Q: The target is a bacterial YbbR-like domain-containing protein, with this sequence: MRVQTNDPDQPVTQIFVTANVLADIEVTPSLLRFGKDLSFAQVTVKSYVDAPVELREIRTDPHLKATVSAQAIPAHGEVVVSAELIKEKIPEFVKGHVGGLVEITTNLESMPTIHIPIWAQKP

The starting binder is a nanobody, numbered sequentially along its chain: QVQLVESGGGSVQAGGSLRLSCAASGSTSSLKTMAWFRQAPGKGREGVAVIQKSKTYADAVKGRFTISQDNAKNTLYLQMNSLKPEDTAMYYCAAASFYWFGDLDRLKYVAQYWGQGTQVTVSS

Structure prediction before any mutation:
């Protein structure tokens, strides 16, 4: 993610450059968003690694179901992570929004688990 | 946006008590979940307690710590009793505009707002 500043003096700018260089995996958009009356969402997971990144186990909270489009991200390639909101598993007292997490374990030492947040408006 | 500011940290002998506060300002009416985390030197940030509709605690602090809030003052509290040296850590307030039903420790990956932390040091 990029952060913009109106200040031409540099301390924030130095921080941004360092952060961008360190990303091996990029999730776009950065979370799975289930808007009003939507029970399906997707993100793209892109790898900047020179070798395939194995996707092993998918874990989710009970109100979520998730799948991946392939069992590995190709070198410098991408996969799609798709998620479905299971409305019946959201407690009835919830008025408004519920969070959650999709976790995918990998063989990548720099990111052994990909954490994909979700944000859902209860229908 | 929401800003969170912790206070109430300090040094105390084992067996003592401290009360931490987290003042929330900004768009606070949207907040559904508030929590305390802690991080000891060289360790990962771990969940301590979360409050939304109900309260949930890490096993290590059950019976000793109490999370509460005062909605009129937009303030979250952590009452810490029977403190032990292993409770020494930087304590952080966190918040989200959604309800959370997952594990307390995993909330750190989805929390939207964080305070700067307040140090708690418990000497033997």
């Amino acid at each position: 993610m990029r952060v913009q500043t109106n200040d031409p003096d540099q301390p924030v700018t130095q921080i941004f450059v360092t952060a961008n260089v360190l990303a091996d995996i990029e999730v776009t958009p950065s979370l799975l968003r289930f808007g009003k009356d939507l029970s399906f969402a997707q993100v793209t997971v892109k790898s900047y690694v020179d070798a395939p990144v194995e996707l092993r186990e998918i874990r989710t909270d009970p109100h979520l179901k998730a799948t991946v489009s392939a069992q590995a991200i190709p070198a410098h390639g991408e996969v799609v992570v798709s998620a479905e909101l299971i409305k019946e598993k959201i407690p009835e007292f919830v008025k408004g929004h519920v969070g959650g997490l999709v976790e995918i374990t990998t063989n990548l030492e720099s990111m052994p688990t990909i954490h994909i947040p979700i944000w859902a408006q209860k229908p | 946006q929401v800003q969170l500011v912790e206070s109430g940290g300090g040094s105390v002998q084992a067996g003592g008590s401290l009360r931490l506060s987290c003042a929330a300002s900004g768009s606070t009416s949207s907040l559904k979940t508030m929590a305390w985390f802690r991080q000891a030197p060289g360790k990962g940030r771990e969940g301590v307690a979360v409050i939304q509709k109900s309260k949930t605690y890490a096993d290590a602090v059950k019976g000793r710590f109490t999370i509460s809030q005062d909605n009129a003052k937009n303030t979250l509290y952590l009452q810490m009793n029977s403190l032990k040296p292993e409770d020494t850590a930087m304590y952080y307030c966190a918040a989200a505009s959604f309800y959370w039903f997952g594990d307390l420790d995993r909330l750190k990956y989805v929390a939207q707002y964080w305070g700067q932390g307040t140090q708690v040091t418990v000497s033997s």

A: Every structure and every effect on binding discussed here comes from computation rather than experiment.

Q: Do the binder substitutions S97R, F101Y and V110L together hurt or help binding?

A: They are predicted to hurt badly. In the baseline, these CDR3 positions all face the target: S97 grazes its H97 and W119, F101 nestles against its P91, F93, V94 and V98, and V110 rests on its P117. The mutant has no reliable pose. Each new side chain is larger, so crowding is plausible, but none can be singled out.

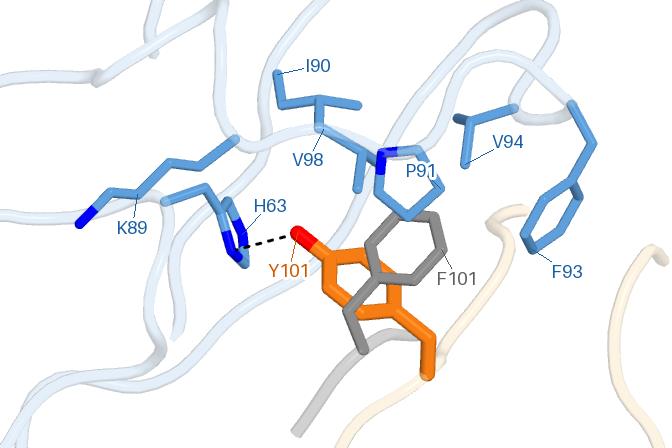
Binder F101Y, with the old side chain gray and the new one orange, near target residues in blue, including P91, F93, V94 and V98. These views use one predicted model apiece and draw its polar contacts as dashes; the text follows the consensus of the predictions, so the two can differ.

Q: What is your best estimate for Y99E, Y109S and V110S: stronger, weaker or preserved binding?

A: Much weaker, by this estimate, with no dependable pose. In the baseline's CDR3, Y99 covers target F93 and V94, and Y109 lies against target L101 and H115. Making these positions and V110 polar probably strips away too much hydrophobic contact.

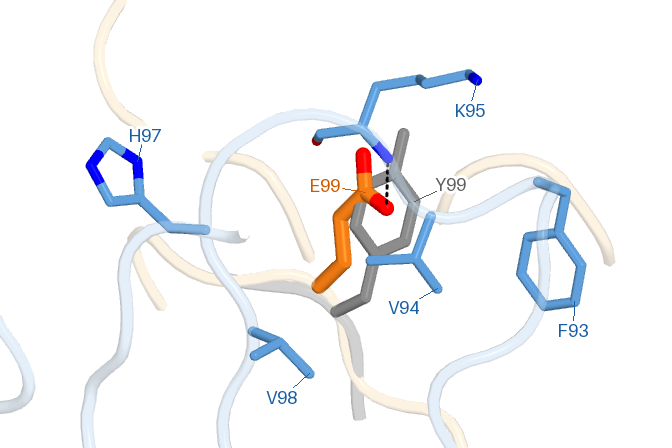
Binder Y99E beside target F93, V94 and H97.

Q: Does the S97T, F98M, W100Y mutant bind more tightly than the baseline?

A: No, predicted binding is essentially unchanged. Binder T97 still only brushes the target, and M98 keeps the contacts F98 makes with target H97, V98, G99 and W119. Like W100, Y100 covers target G99 and G100, and it adds a hydrogen bond to target D61. However, binder R106 loses its salt bridge to D61 and nears the like-charged target R59, while binder V110 leaves P117. Gains and losses may cancel.

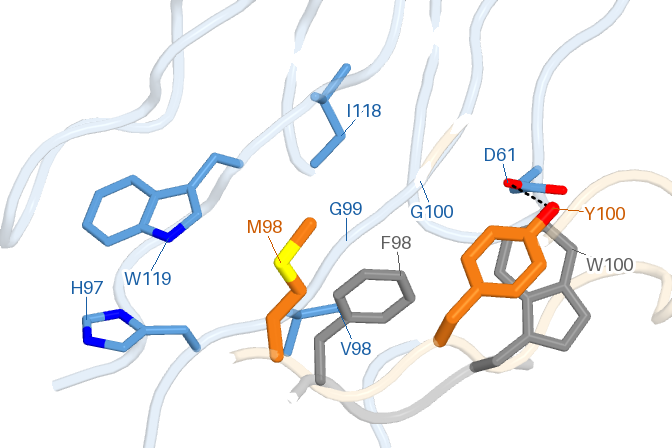
Binder F98M and W100Y with target D61, H97, G99, G100 and W119.

Q: Is there any binding penalty from S97D?

A: None; it's a predicted bonus. Where the binder's serine only skims target H97 and W119, aspartate forms a hydrogen bond with W119. A carboxylate is a good acceptor for tryptophan's ring NH, which likely explains the gain, even though binder R106 stops packing against target E103. S97D joins the baseline.

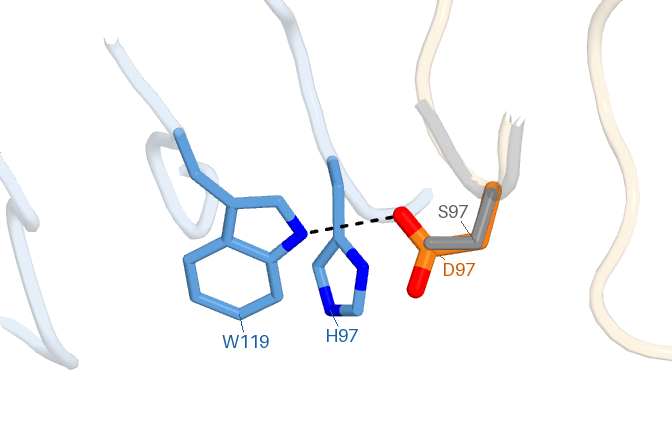
Binder S97D beside target H97 and W119.

Q: With F98D, R106D and Y109H, does the binder become less sticky toward the target?

A: Yes, far less sticky in the prediction, and no convincing pose emerges. Binder F98 and Y109 give up large aromatic contact surfaces. Binder R106 forms salt bridges with target D61 and E103, so aspartate there would face its own charge. Any of these changes could contribute.

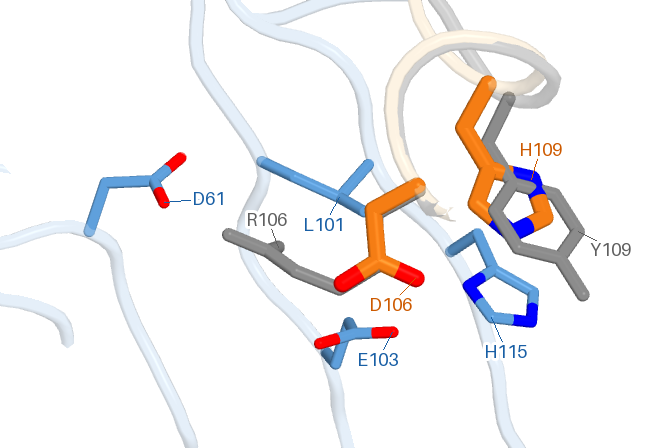
Binder Y109H and R106D, laid onto the earlier design's pose, near target D61, L101, E103 and H115.

Q: Say whether F98Y with Q112Y helps or hurts.

A: The pair is predicted to hurt a great deal. Binder Y98 touches the same target residues as F98, while Y112 loses glutamine's faint contact with target W119. Binder W100 gains contact with target D61, but the hydrogen bond from binder D97 to W119 disappears. Disturbance around that tryptophan may matter, though the contacts hardly account for so large a drop.

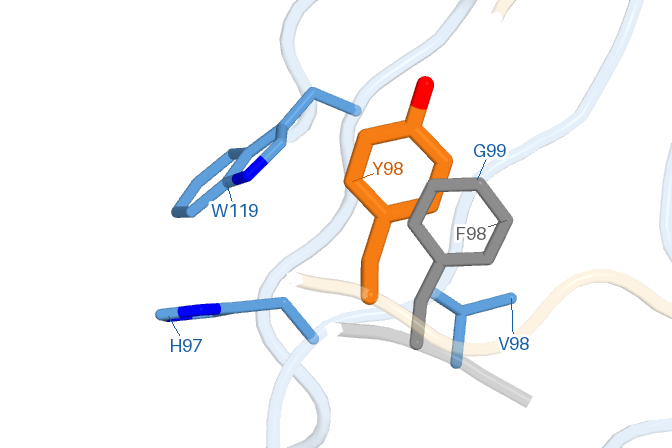
Binder F98Y against target H97, V98, G99 and W119.

Q: Would you estimate that R106G and Q112L strengthen, weaken or preserve binding?

A: They weaken it, by this estimate. Binder G106 has no salt bridges to target D61 and E103 and scarcely reaches target L101, while binder L112 makes no lasting contact. Binder V110 also slips off target L101, although Y99 picks up target G96. This mutant cannot tell us which substitution is responsible.

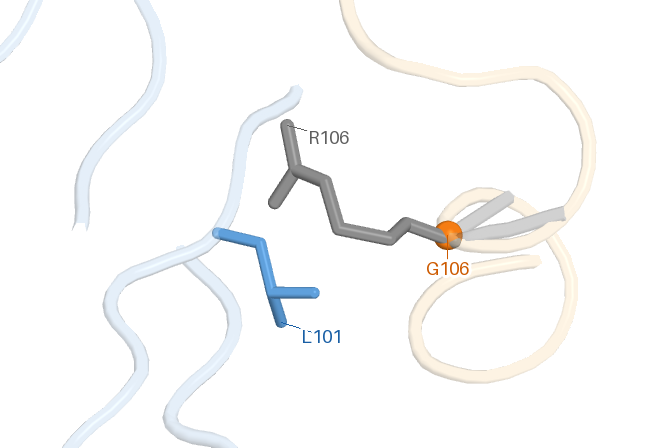
Binder R106G near target L101, with the old binder laid onto the new pose.

Q: Is binding tighter than the baseline's with Y99I and Y109N?

A: No, it is predicted to be far weaker, and the pose shifts. Binder I99 keeps the backbone hydrogen bonds to target H97 and G99 and the contact with V94, but loses F93. Binder K53 and F101 also leave F93, with F101 now touching target H63. Binder N109 still meets target L101 and H115, though a small amide probably covers them less well than an aromatic ring.

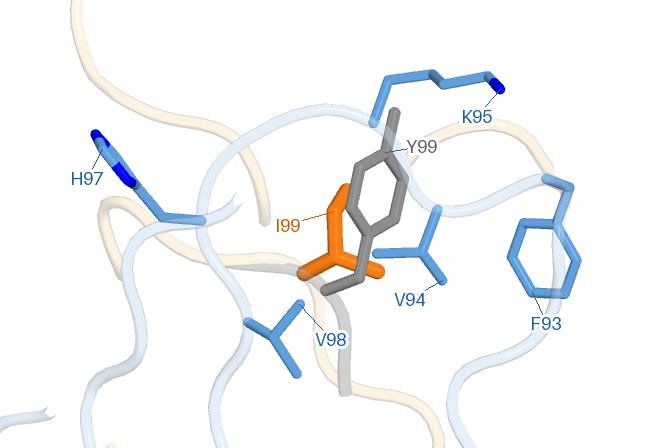
Binder Y99I beside target F93, V94 and H97.

Q: Any penalty from T33V, Y99I and F101L?

A: None; the model gives a bonus, and all three enter the baseline. Binder I99 again keeps its backbone bonds and target V94 while giving up F93. Binder L101 holds target P91 and V98 but releases F93 and V94. Position 33, in CDR1, has no consistent contact before or after. Shedding contacts doesn't explain the gain, but since Y99I is tolerated here, Y109N becomes the likelier cause of the previous drop.

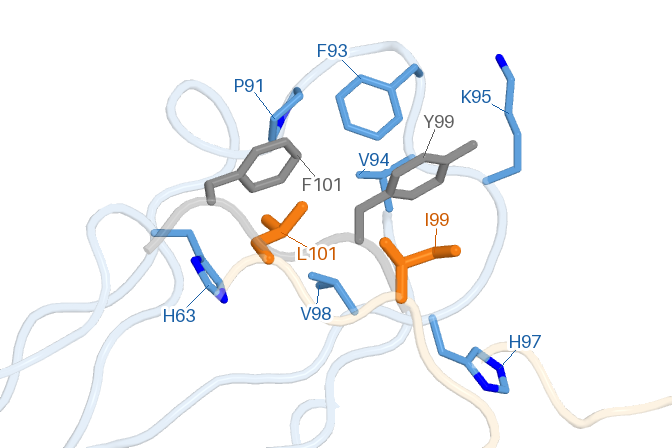
Binder Y99I and F101L among target P91, F93, V94 and V98.

Q: Do S54G and V110A make the binder less sticky?

A: No, it is expected to become stickier, and both carry forward. Binder position 54, in CDR2, stays off the target. V110 packs against target L101 and P117, whereas A110 just grazes target G100 and P117. Binder W100 now reaches target L101, and binder L101 reaches target H63. Meanwhile, binder F98 loses target W119, and binder R45 loses a hydrogen bond to the backbone of target P8. Alanine may let CDR3 settle differently, though the glycine could also contribute.

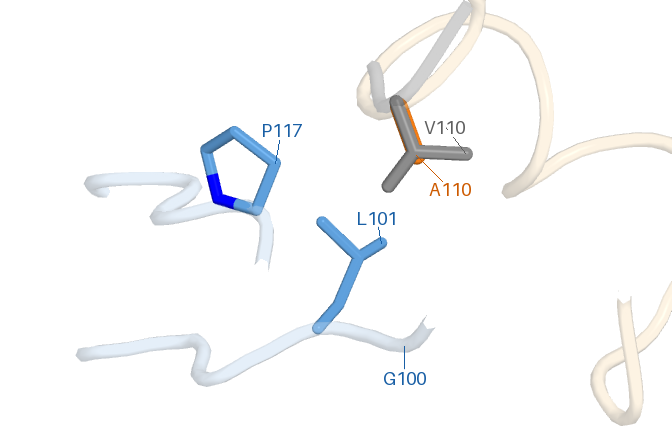
Binder V110A near target G100, L101 and P117.

Q: Do F98L, W100H and R106F hurt or help?

A: They hurt severely in the prediction, leaving no trustworthy pose. Binder F98 and W100 lie over the target strand from H97 to L101, where glycines leave a flat surface suited to broad rings. Shrinking both may uncover it, while binder F106 cannot form salt bridges. Their separate effects are unknown.

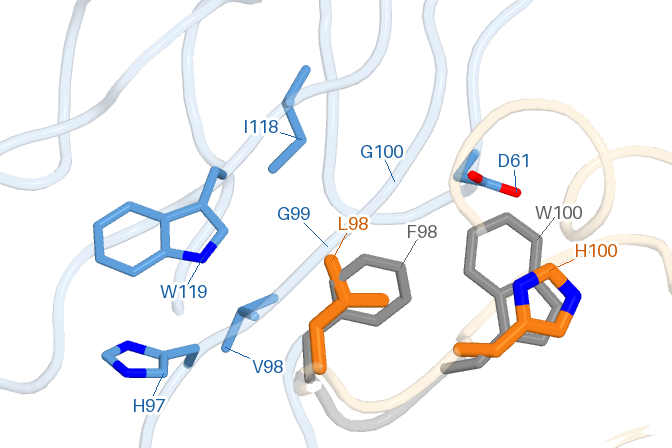
Binder F98L and W100H over target H97, V98, G99 and G100.

Q: What is your estimate for R106Y alone?

A: It weakens binding, by this estimate. The binder's tyrosine still rests on target L101, but the salt bridges to target D61 and E103 go, and binder W100 loses its own contact with target L101. A rigid ring may be an awkward neighbour for that tryptophan, so charge need not be the explanation.

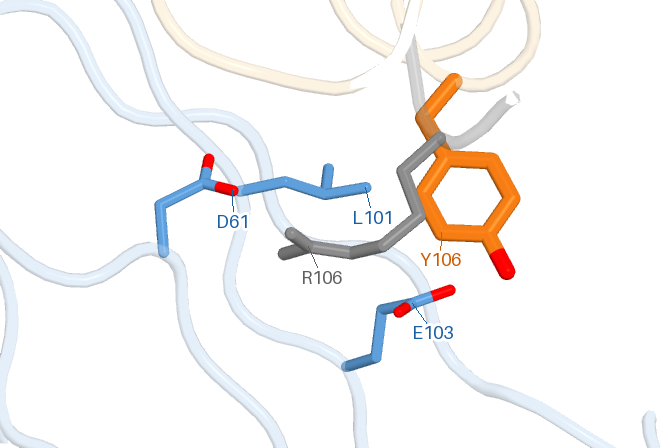
Binder R106Y with target D61, L101 and E103.

Q: Does the K53E mutant bind more tightly?

A: No, computed binding is about the same. Lysine and glutamate at this CDR2 position both lean on target F93, suggesting that the contact uses the carbon chain and is indifferent to charge.

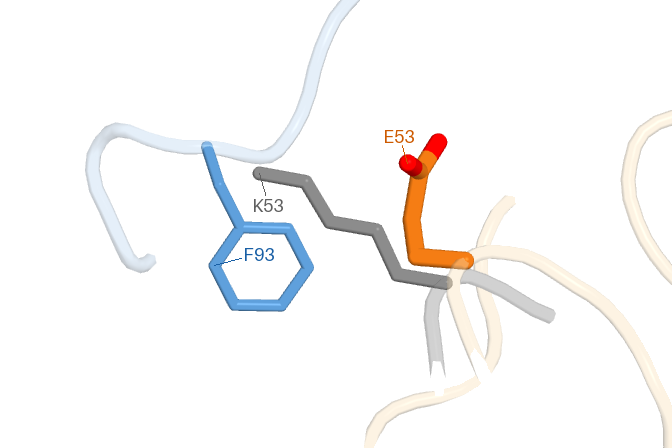
Binder K53E against target F93.

Q: Is there a penalty for K32E, K55P and D103E?

A: None is predicted, and no bonus either. Binder position 32, in CDR1, loses a glancing contact with target K95, and binder positions 55 and 103 remain off the interface. Framework residues Q39 and R45 gain hydrogen bonds to the target backbone at D9 and P8, respectively, with no evident net benefit.

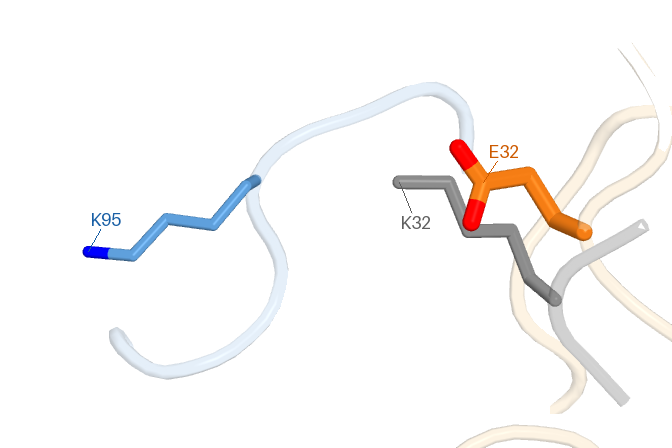
Binder K32E near target K95.

Q: Does R106G by itself make the binder less sticky?

A: No, it is about equally sticky in the model. The salt bridges to target D61 and E103 vanish, but binder F98 regains target W119 and binder L101 reaches target I90, which may compensate. Those bridges therefore look dispensable in this baseline, and tyrosine's cost may come from its shape. The earlier loss with R106G could reflect Q112L or the different baseline.

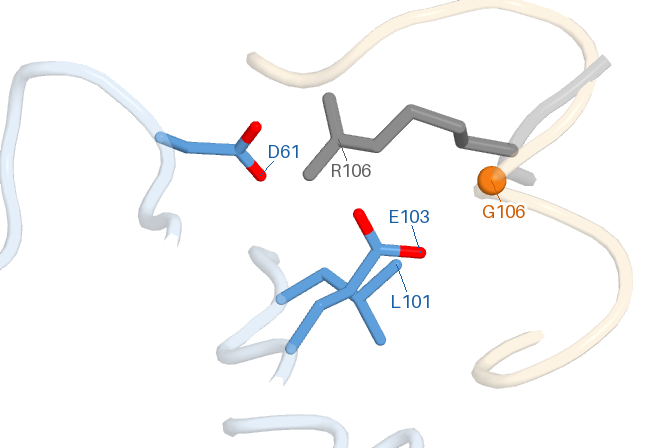
Binder R106G with target D61, L101 and E103.

Q: Does Y109W help or hurt?

A: Neither, as predicted. The binder's tryptophan keeps tyrosine's contacts with target L101 and H115 and adds target P8. Either aromatic ring seems sufficient for this patch.

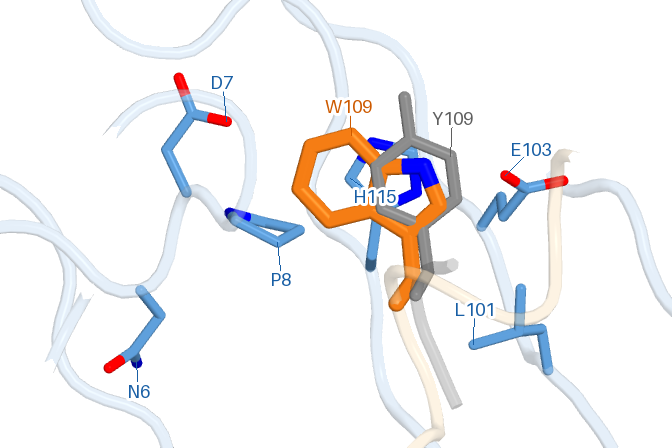
Binder Y109W near target P8, L101 and H115.

Q: Do K55P and D103E, on their own, strengthen, weaken or preserve binding?

A: They preserve it, by this estimate. Neither binder position has a stable target contact before or after. Binder K53 drifts from target F93 and binder L101 from target H63, suggesting that those contacts count for little.

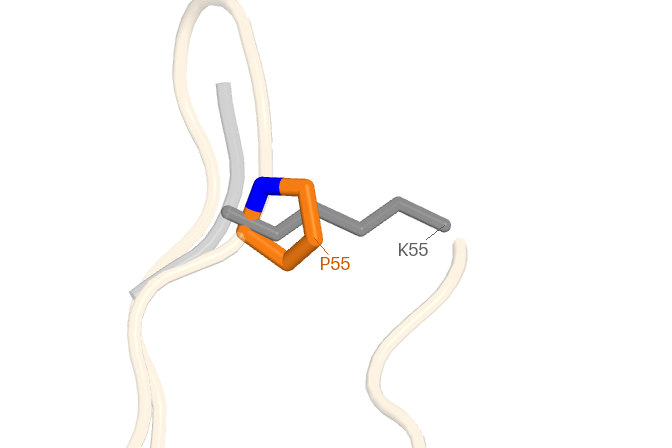
Binder K55P, with no target residue close enough to be drawn.

Q: Does combining Q52G and K53E give tighter binding?

A: No, predicted binding barely moves. Binder position 52 stays clear of the target, and E53 leans on target F93 as lysine does. Binder L101 again parts from target H63 without apparent cost.

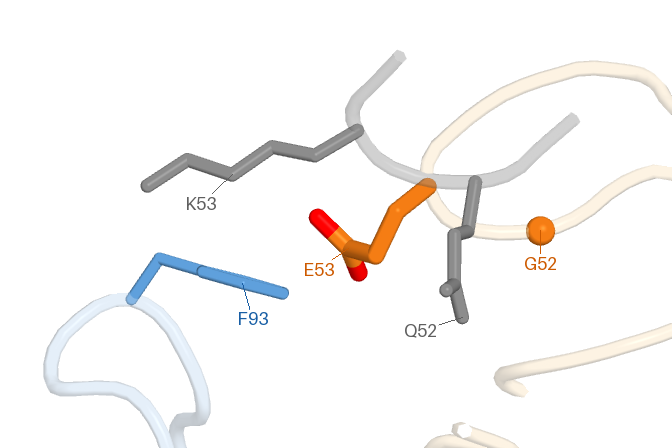
Binder K53E and Q52G near target F93.

Q: Which design is best overall?

A: The baseline carrying T33V, S54G, S97D, Y99I, F101L and V110A. It is predicted to bind far better than the start, with a confidently modelled interface. Its sequence is: QVQLVESGGGSVQAGGSLRLSCAASGSTSSLKVMAWFRQAPGKGREGVAVIQKGKTYADAVKGRFTISQDNAKNTLYLQMNSLKPEDTAMYYCAAADFIWLGDLDRLKYAAQYWGQGTQVTVSS

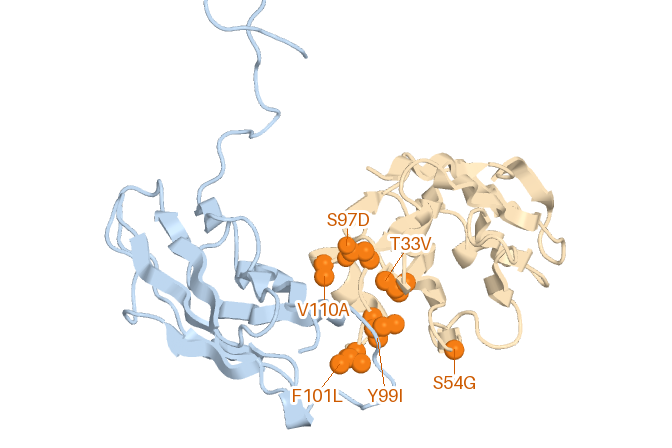
The whole final complex, with the target pale blue, the binder pale orange and the side chains that differ from the start as orange spheres.

Q: What does this target want from a binder?

A: The predictions favor a CDR3 laid along the target strand from H97 to L101, with binder position 99 hydrogen-bonding backbone to backbone with target H97 and G99. The clearest single gain is aspartate at binder 97, which bonds to target W119.

Around that anchor, they favor large hydrophobic side chains in the binder: F98 and W100 over the glycine-rich strand, and tyrosine or tryptophan at 109 against target L101 and H115. Isoleucine at 99 suits target V94, leucine at 101 suits target P91 and V98, and a small alanine suits 110, though these three improve the prediction only alongside other substitutions. At binder 106, arginine pairs with target D61 and E103, yet glycine does about as well. The charge at binder 53 matters little.

The predictions disfavor tyrosine at binder 106. With less certainty, because the evidence comes from combined substitutions, they also argue against acidic residues at binder 98 or 99, small polar ones at 109, replacing Q112, and enlarging 97, 101 and 110 together.